The target is an ABC transporter related protein: MACLVTRDLVIGYGDIVVVEGISVQVEKGQLAAVVGPNGSGKSTLLKGIMGLARRFSGHIYYQNQDITHFPPHTITRLGIGYVPQVNNVYGPLTVRENLLLGAYFRRDKAGIEKDLSEIFNIFPELARRRDARAETLSGGERQLLAIGRALMGRPQVLLLDEPLAFLAPKTALLILEKLKEIKEKGLGILLVEQNTFLALEDADYGYVLNQGRCVMEGKGKELLSDPSLRERFLGLPKEVGEIDKEKRNRK

The starting design is a 68-residue minibinder: YNMIGLNKKERKKEMKKLFKEIKVHFKRIYKFLVDLGISEKEAEKIAIEFFKDFFGVKDEKILERLAE

Computed backbone of the complex, before any changes:
Amino acid sequence: MACLVTRDLVIGYGDIVVVEGISVQVEKGQLAAVVGPNGSGKSTLLKGIMGLARRFSGHIYYQNQDITHFPPHTITRLGIGYVPQVNNVYGPLTVRENLLLGAYFRRDKAGIEKDLSEIFNIFPELARRRDARAETLSGGERQLLAIGRALMGRPQVLLLDEPLAFLAPKTALLILEKLKEIKEKGLGILLVEQNTFLALEDADYGYVLNQGRCVMEGKGKELLSDPSLRERFLGLPKEVGEIDKEKRNRK
Amino acid sequence: YNMIGLNKKERKKEMKKLFKEIKVHFKRIYKFLVDLGISEKEAEKIAIEFFKDFFGVKDEKILERLAE
Repeated sequence: MACLVTRDLVIGYGDIVVVEGISVQVEKGQLAAVVGPNGSGKSTLLKGIMGLARRFSGHIYYQNQDITHFPPHTITRLGIGYVPQVNNVYGPLTVRENLLLGAYFRRDKAGIEKDLSEIFNIFPELARRRDARAETLSGGERQLLAIGRALMGRPQVLLLDEPLAFLAPKTALLILEKLKEIKEKGLGILLVEQNTFLALEDADYGYVLNQGRCVMEGKGKELLSDPSLRERFLGLPKEVGEIDKEKRNRK
Repeated sequence: YNMIGLNKKERKKEMKKLFKEIKVHFKRIYKFLVDLGISEKEAEKIAIEFFKDFFGVKDEKILERLAE
């Protein structure tokens, strides 16, 4: 059932631990969100899953296979796509050429061309720019290109590192709509975001990280309505030591 | 990548095998870029950046050896 699972995963760089025992899961057709402030371990979690950061302890399972110690290129070939946060396209290459890089391990030329056409159907914004060099793209177009490139590997799970950062609200919503379309085609999506409301509003399940630990989890709507989220993540105090004023006032 | 329980000679052998495998991928990516008409200098630069991003190779000495 769960396509990707971590169990008590401890991740960092060199001898420095950043993520302190994180357990998350993503199912096929599910969007799971990981939210939290900068420095909470969100990006490091994704890098740990991809083998791009040191995995000190814990386990990673993909389709019931233990991939905890697999190298990054093997993880990619197994069907886990990765969209890094920034500078995630190769500027001198065209849109088409960037997309084709995502299929670097594939040898099925006809299948690659079919998938390229499918990407242009999903992302008409990229189709219009297919022969443009990636350095000429807007921030939103670059994020769509990075997503499309990851999809060229035919992943079953897609990991995205803050794809909405530094984008205008309208552009961020467009990217979220594309992610929902991709999810509905059966992909599992693990979305890392700083913007808690935007990420959790569309998430089937959410994890709130703080200082390398998961401090809350649940369905996206339940998390958004939880007073503890306001206190821990948004910096708003809950009404500790008081009787619920809203309850009294409404009566 | 489990090197636990390997002596120094065995560990060196496993690292050599891993490097050889990674270099095959580097050569394929480099050839792909050159075949697109990218200059050899620019193709090497892009291939190195791709390897940092998606293969996790950050050591500059290893990157230089891959580009040889």

The site combines a largely nonpolar surface, formed by target Y90, L93, L100, L101 and Y104, with a polar flank at target H73 and R77. The binder's first helix hydrogen-bonds to the flank through E21 and H25 and lays I29, F32 and L33 on the nonpolar surface. Its second helix gathers I46, E49, F50, D53 and F54 around target Y90. The structures and effects described here are all computed predictions, untested by experiment.

The first step is I46M, at a second-helix isoleucine that rests against target Y90, P92 and L93. For binding to the target, the substitution is predicted to be highly detrimental. The variant cannot be placed reliably, so its contacts are unknown. A compact, branched side chain may fit here better than flexible methionine. The starting design remains the running best.

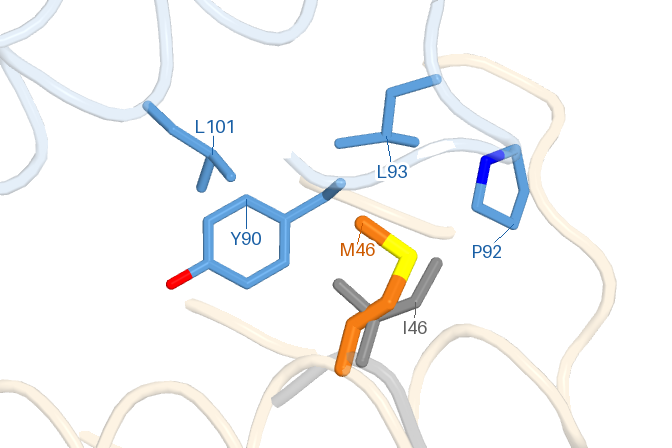
I46M laid onto the earlier design's pose near target Y90, P92 and L93, with the old side chain gray, the new one orange and target residues blue. Dashes in these pictures mark polar contacts in a single prediction; the text follows the consensus of the predictions, so the two can differ.

F32L alters a first-helix residue whose ring lies against target L100 and L101. In the prediction, it makes the binder bind the target better. The leucine touches only L101, and binder I46 loses contact with target P92. The contacts alone do not explain the gain, though a smaller side chain may seat more easily. F32L is carried forward.

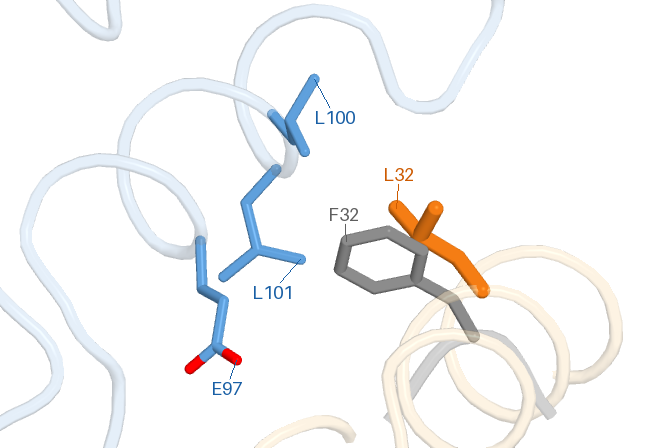
F32L beside target E97, L100 and L101.

G56L adds a side chain in the loop after the second helix, where glycine grazes target L52. The variant shows a large loss of predicted affinity, and no dependable binding mode emerges. There may be too little room for leucine, or the loop may need a backbone conformation that favors glycine.

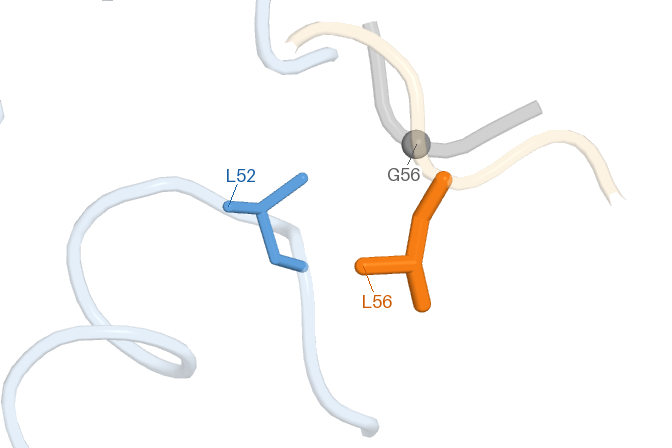
G56L beside target L52.

L33W+F54Y changes both helices: L33 contacts target L93, while F54 sits among target Y82, P84, Y90 and R149. The pair seems to hurt modelled binding severely and leaves the binder's placement uncertain. Either the bulky indole or the added hydroxyl could crowd the interface, and this step cannot separate them.

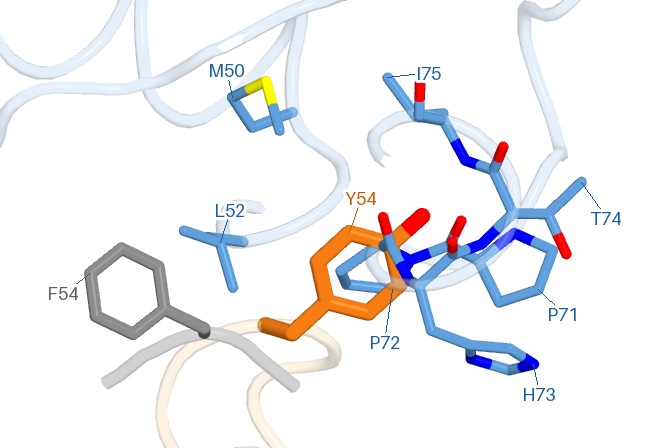
F54Y laid onto the earlier design's pose, with target L52, P71, P72 and H73.

I4L lies in the binder's N-terminal loop, where isoleucine leans on target H69. For predicted binding, it is about neutral. The leucine only brushes target R55 and H69, suggesting that close packing at this edge matters little. The running best keeps I4.

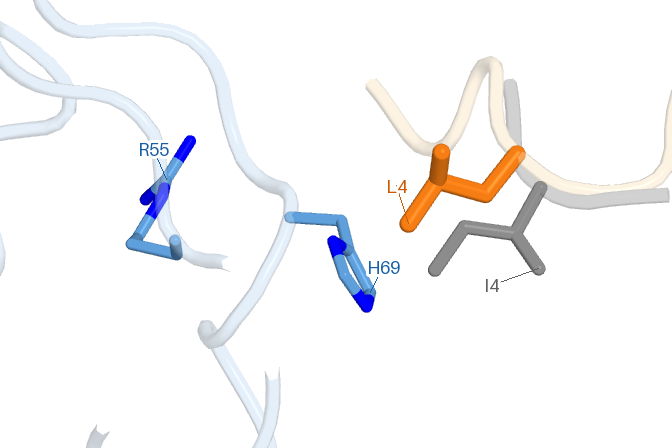
I4L beside target R55 and H69.

E49D+F54S shortens two second-helix residues that contact target Y90, with F54 also reaching target Y82, P84 and R149. Together they are expected to make the binder bind far worse, and no convincing complex forms. Serine could scarcely fill the space of a phenyl ring, although the shorter acid may also contribute.

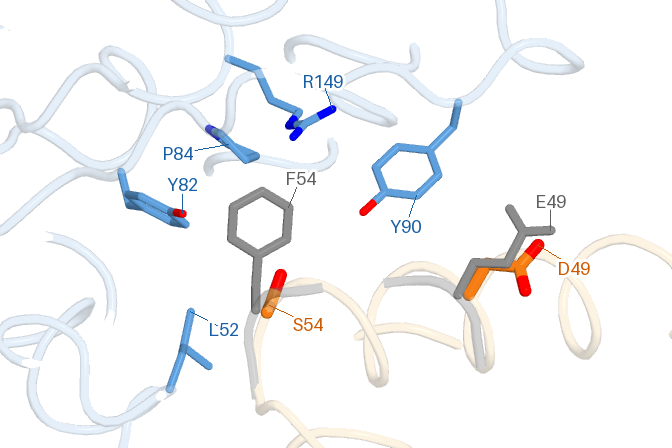
E49D+F54S with target Y82, P84, Y90 and R149.

E49I replaces only the glutamate lying against target Y90. The result is a large loss of predicted affinity. Isoleucine still touches Y90, while target Y104 gains contact with binder L32 and loses it with binder H25. These small shifts do not account for the loss. Glutamate may be better suited to a helical position near solvent.

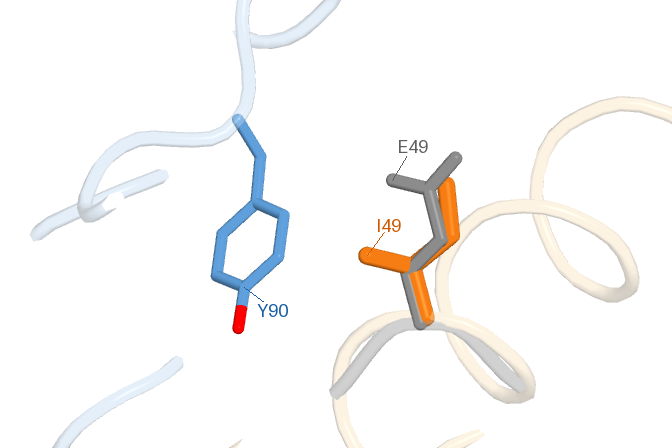
E49I beside target Y90.

In R28Q+F55L, the original first-helix arginine hydrogen-bonds to the backbone of target Y104 and R106 and lies against the like-charged target R107. F55, on the second helix, contacts target H73 and Y104. The combination appears to hurt computed binding greatly, with no reliable placement. Loss of the arginine's bonds, the aromatic packing or both could be responsible.

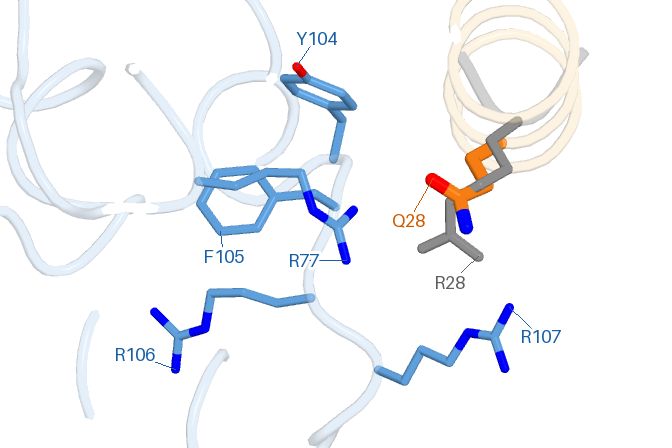
R28Q with target R77, Y104, R106 and R107.

L33E puts an acid in place of the leucine that meets target L93. For binding, it is predicted to be strongly detrimental, and the bound arrangement is unresolved. Burying a carboxylate against a nonpolar surface is probably costly, and nearby target E97 may add repulsion.

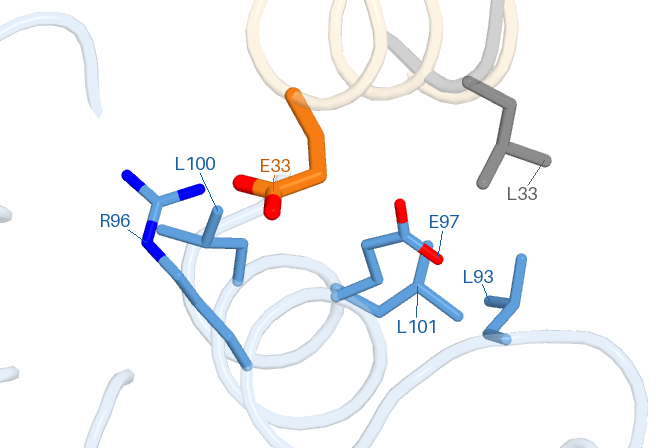
L33E laid onto the earlier design's pose near target L93, E97 and L101.

R28E+L36K reverses the charge of the arginine bonded to the target backbone at Y104 and R106, and adds a charge where leucine touches target E97. The modelled binder binds far worse and finds no well-defined position. Both new charges look complementary to their target neighbors, R107 and E97, but any attraction apparently fails to repay lost bonding or packing.

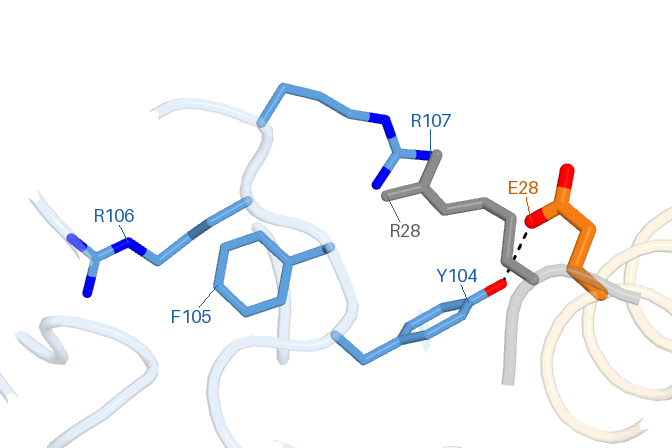
R28E with target Y104, F105, R106 and R107.

R28Q+I29D changes the same arginine along with the adjacent isoleucine, which rests on target Y104. The variant suffers a large loss of predicted affinity and yields no trustworthy complex. Aspartate against an aromatic ring is a plausible cause, though its effect is not isolated. The running best still carries F32L alone.

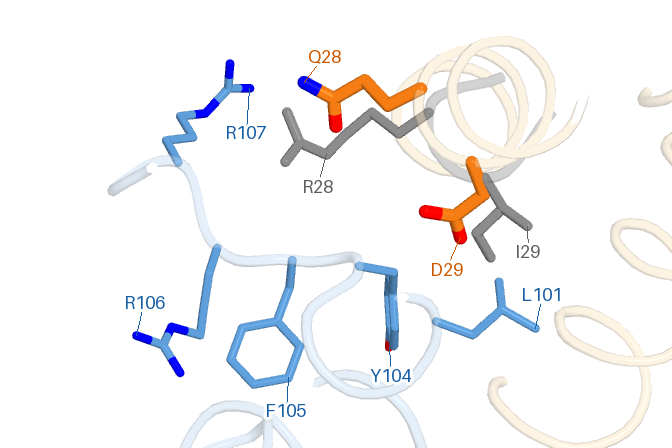
R28Q+I29D laid onto the earlier design's pose near target L101, Y104 and R107.

H25E replaces a first-helix histidine that, in the running best, contacts target H73 and Y104. It seems to help predicted binding. The glutamate keeps the H73 contact and forms a salt bridge with target R77, the likely source of the gain. Binder L32 now reaches Y104, while binder R28 lies near R77 and gives up its bond to target R106 and its packing against target R107. H25E joins the running best.

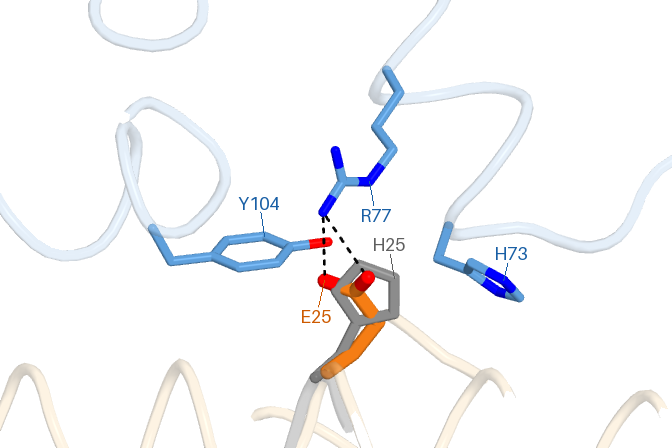
H25E with target H73, R77 and Y104.

R28Q now comes alone, at an arginine that touches target F105 and sits close to the positive target residues R77 and R107. For computed binding, it is roughly neutral. Glutamine hydrogen-bonds to R77, binder E25 bonds to target Y104, and binder F55 reaches target P72, without net benefit, so R28 stays for now. The arginine's apparent dispensability casts suspicion on F55L and I29D in the earlier pairs, although those lacked E25.

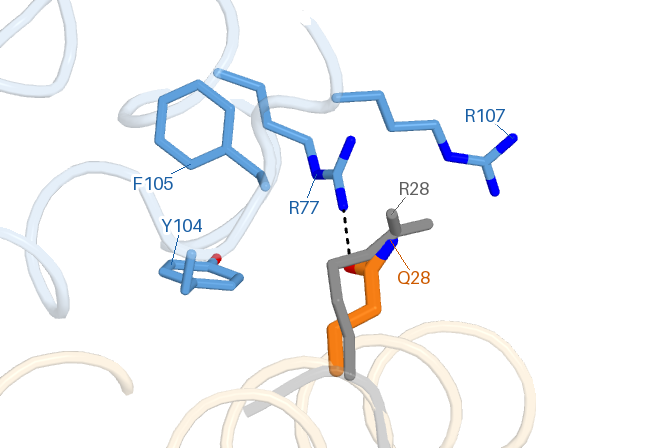
R28Q with target R77, Y104, F105 and R107.

D53V removes a second-helix aspartate that hydrogen-bonds to target Y90. The binder is predicted to bind much as before. Valine meets target P84 and binder N2 meets target H69, while binder F54 loses touch with Y90. New packing may offset what is lost. The running best retains D53.

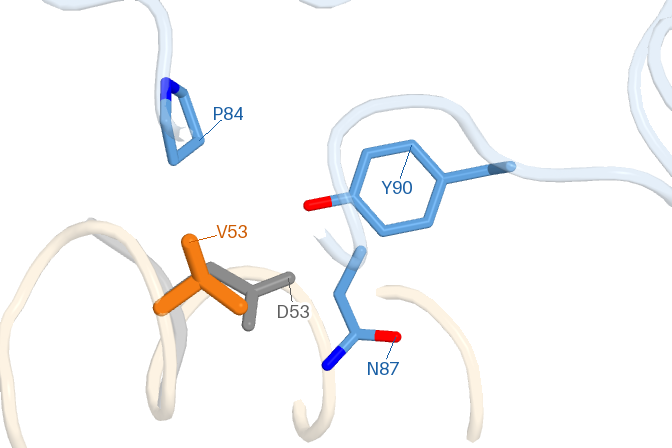
D53V with target P84, N87 and Y90.

L33W, on its own, enlarges the side chain facing target L93. Predicted affinity falls steeply, and the binder cannot be positioned with confidence. Taken with L33E, this suggests a position that is selective for both size and polarity. Tryptophan could thus explain the outcome of L33W+F54Y, leaving the effect of F54Y unknown.

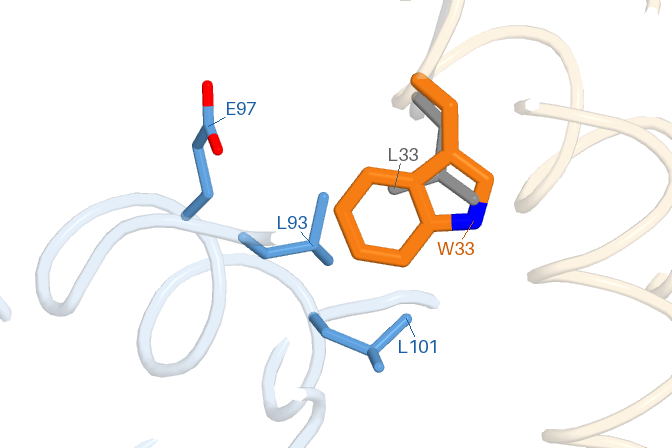
L33W with target L93, E97 and L101.

I22W+R28L alters two first-helix residues: I22 skims target H73, and R28 touches target F105 near target R77 and R107. The pair seems to help modelled binding. L28 settles against target Y104, whereas W22 still only skims H73. Binder E21 gains packing with H73, E25 a hydrogen bond to Y104, and F55 a contact with target P72. Exchanging charge repulsion for nonpolar packing is a reasonable explanation, but neither substitution can be credited alone. Both are carried forward.

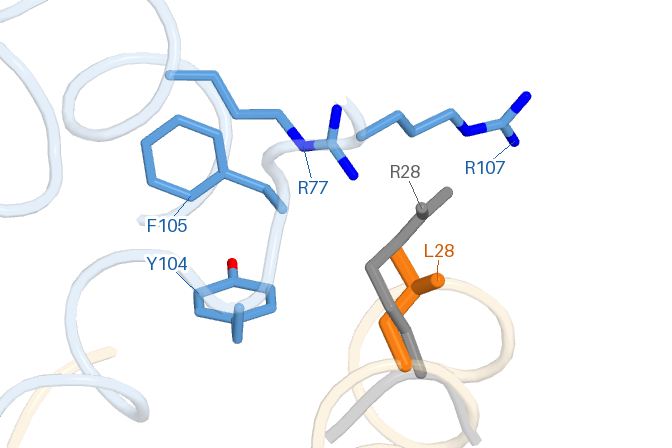
R28L with target R77, Y104, F105 and R107.

L32Y+L36R replaces two first-helix leucines, one against target L101 and Y104, the other against target E97 and L100. For binding, the pair is predicted to be detrimental. Y32 contacts L100 and L101 but not Y104, R36 makes only glancing contact with E97 and L100, and binder N2 picks up target R54. The arginine gains no salt bridge, so poorer packing at either position may explain the decline. Both leucines stay.

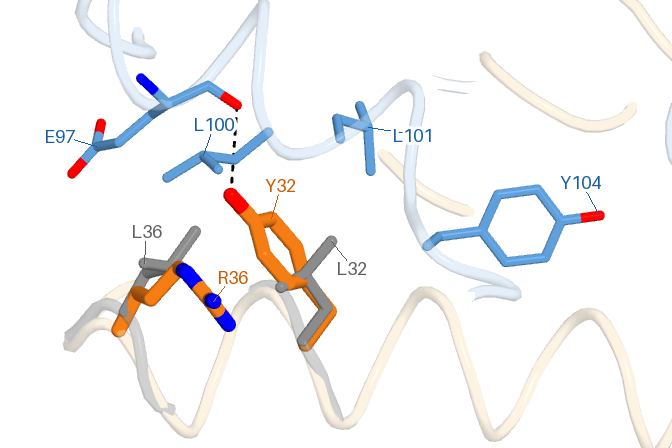
L32Y+L36R with target E97, L100, L101 and Y104.

F50Y adds a hydroxyl to the second-helix ring lodged among target Y90, L101 and Y104. The binder is expected to bind about equally well. Tyrosine keeps those partners, which suggests there is room for the hydroxyl. Binder Y1 gains a backbone-to-backbone hydrogen bond with target G51, and binder I4 meets target F56, to no evident advantage. F50 is retained.

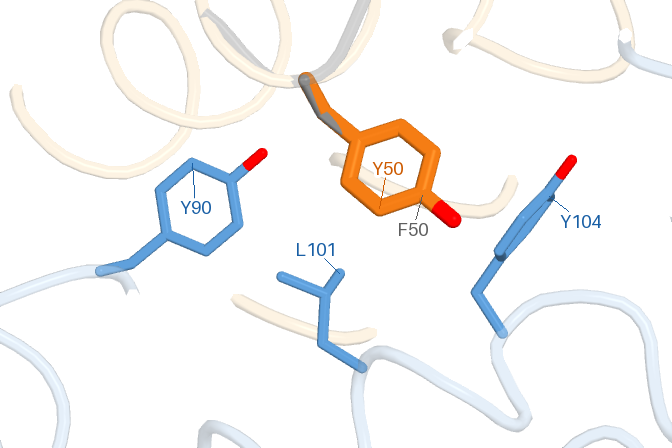
F50Y with target Y90, L101 and Y104.

The best design overall, predicted to bind far better than the start, carries I22W+H25E+R28L+F32L: YNMIGLNKKERKKEMKKLFKEWKVEFKLIYKLLVDLGISEKEAEKIAIEFFKDFFGVKDEKILERLAE

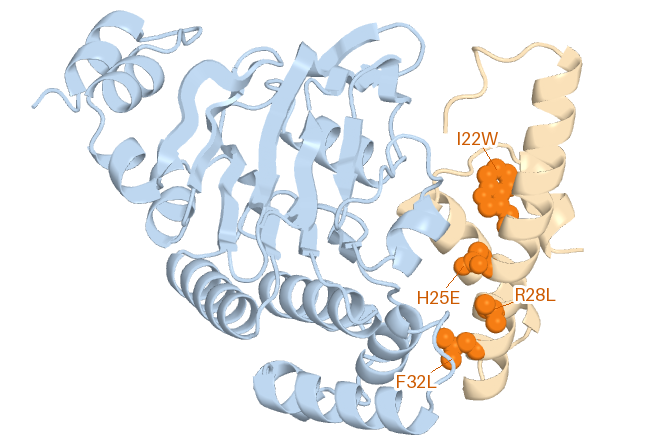
The whole final complex, with the target pale blue, the binder pale orange and the side chains that differ from the start as orange spheres.

Against this target, the predictions favor a closely fitted nonpolar face with an acidic edge. On the binder's first helix, medium-sized aliphatic residues at 28, 29, 32, 33 and 36 cover target L93, L100, L101 and Y104, while E21 bonds to target H73 and E25 pairs with target R77. The support for L28 comes only in combination with W22. On the second helix, the favored arrangement is isoleucine at 46, glutamate at 49 and aromatic rings at 50, 54 and 55, followed by glycine at 56. Leucine at 4, tyrosine at 50 and valine at 53 are tolerated.

The predictions disfavor a bulky ring or an acid at binder position 33, methionine at 46, isoleucine at 49 and leucine at 56. On the weaker evidence of paired substitutions, they also discourage charges at 29 and 36, tyrosine at 32 and smaller side chains at 54 and 55. An added charge fares best where it meets an opposite charge on the polar flank and leaves the nonpolar face intact.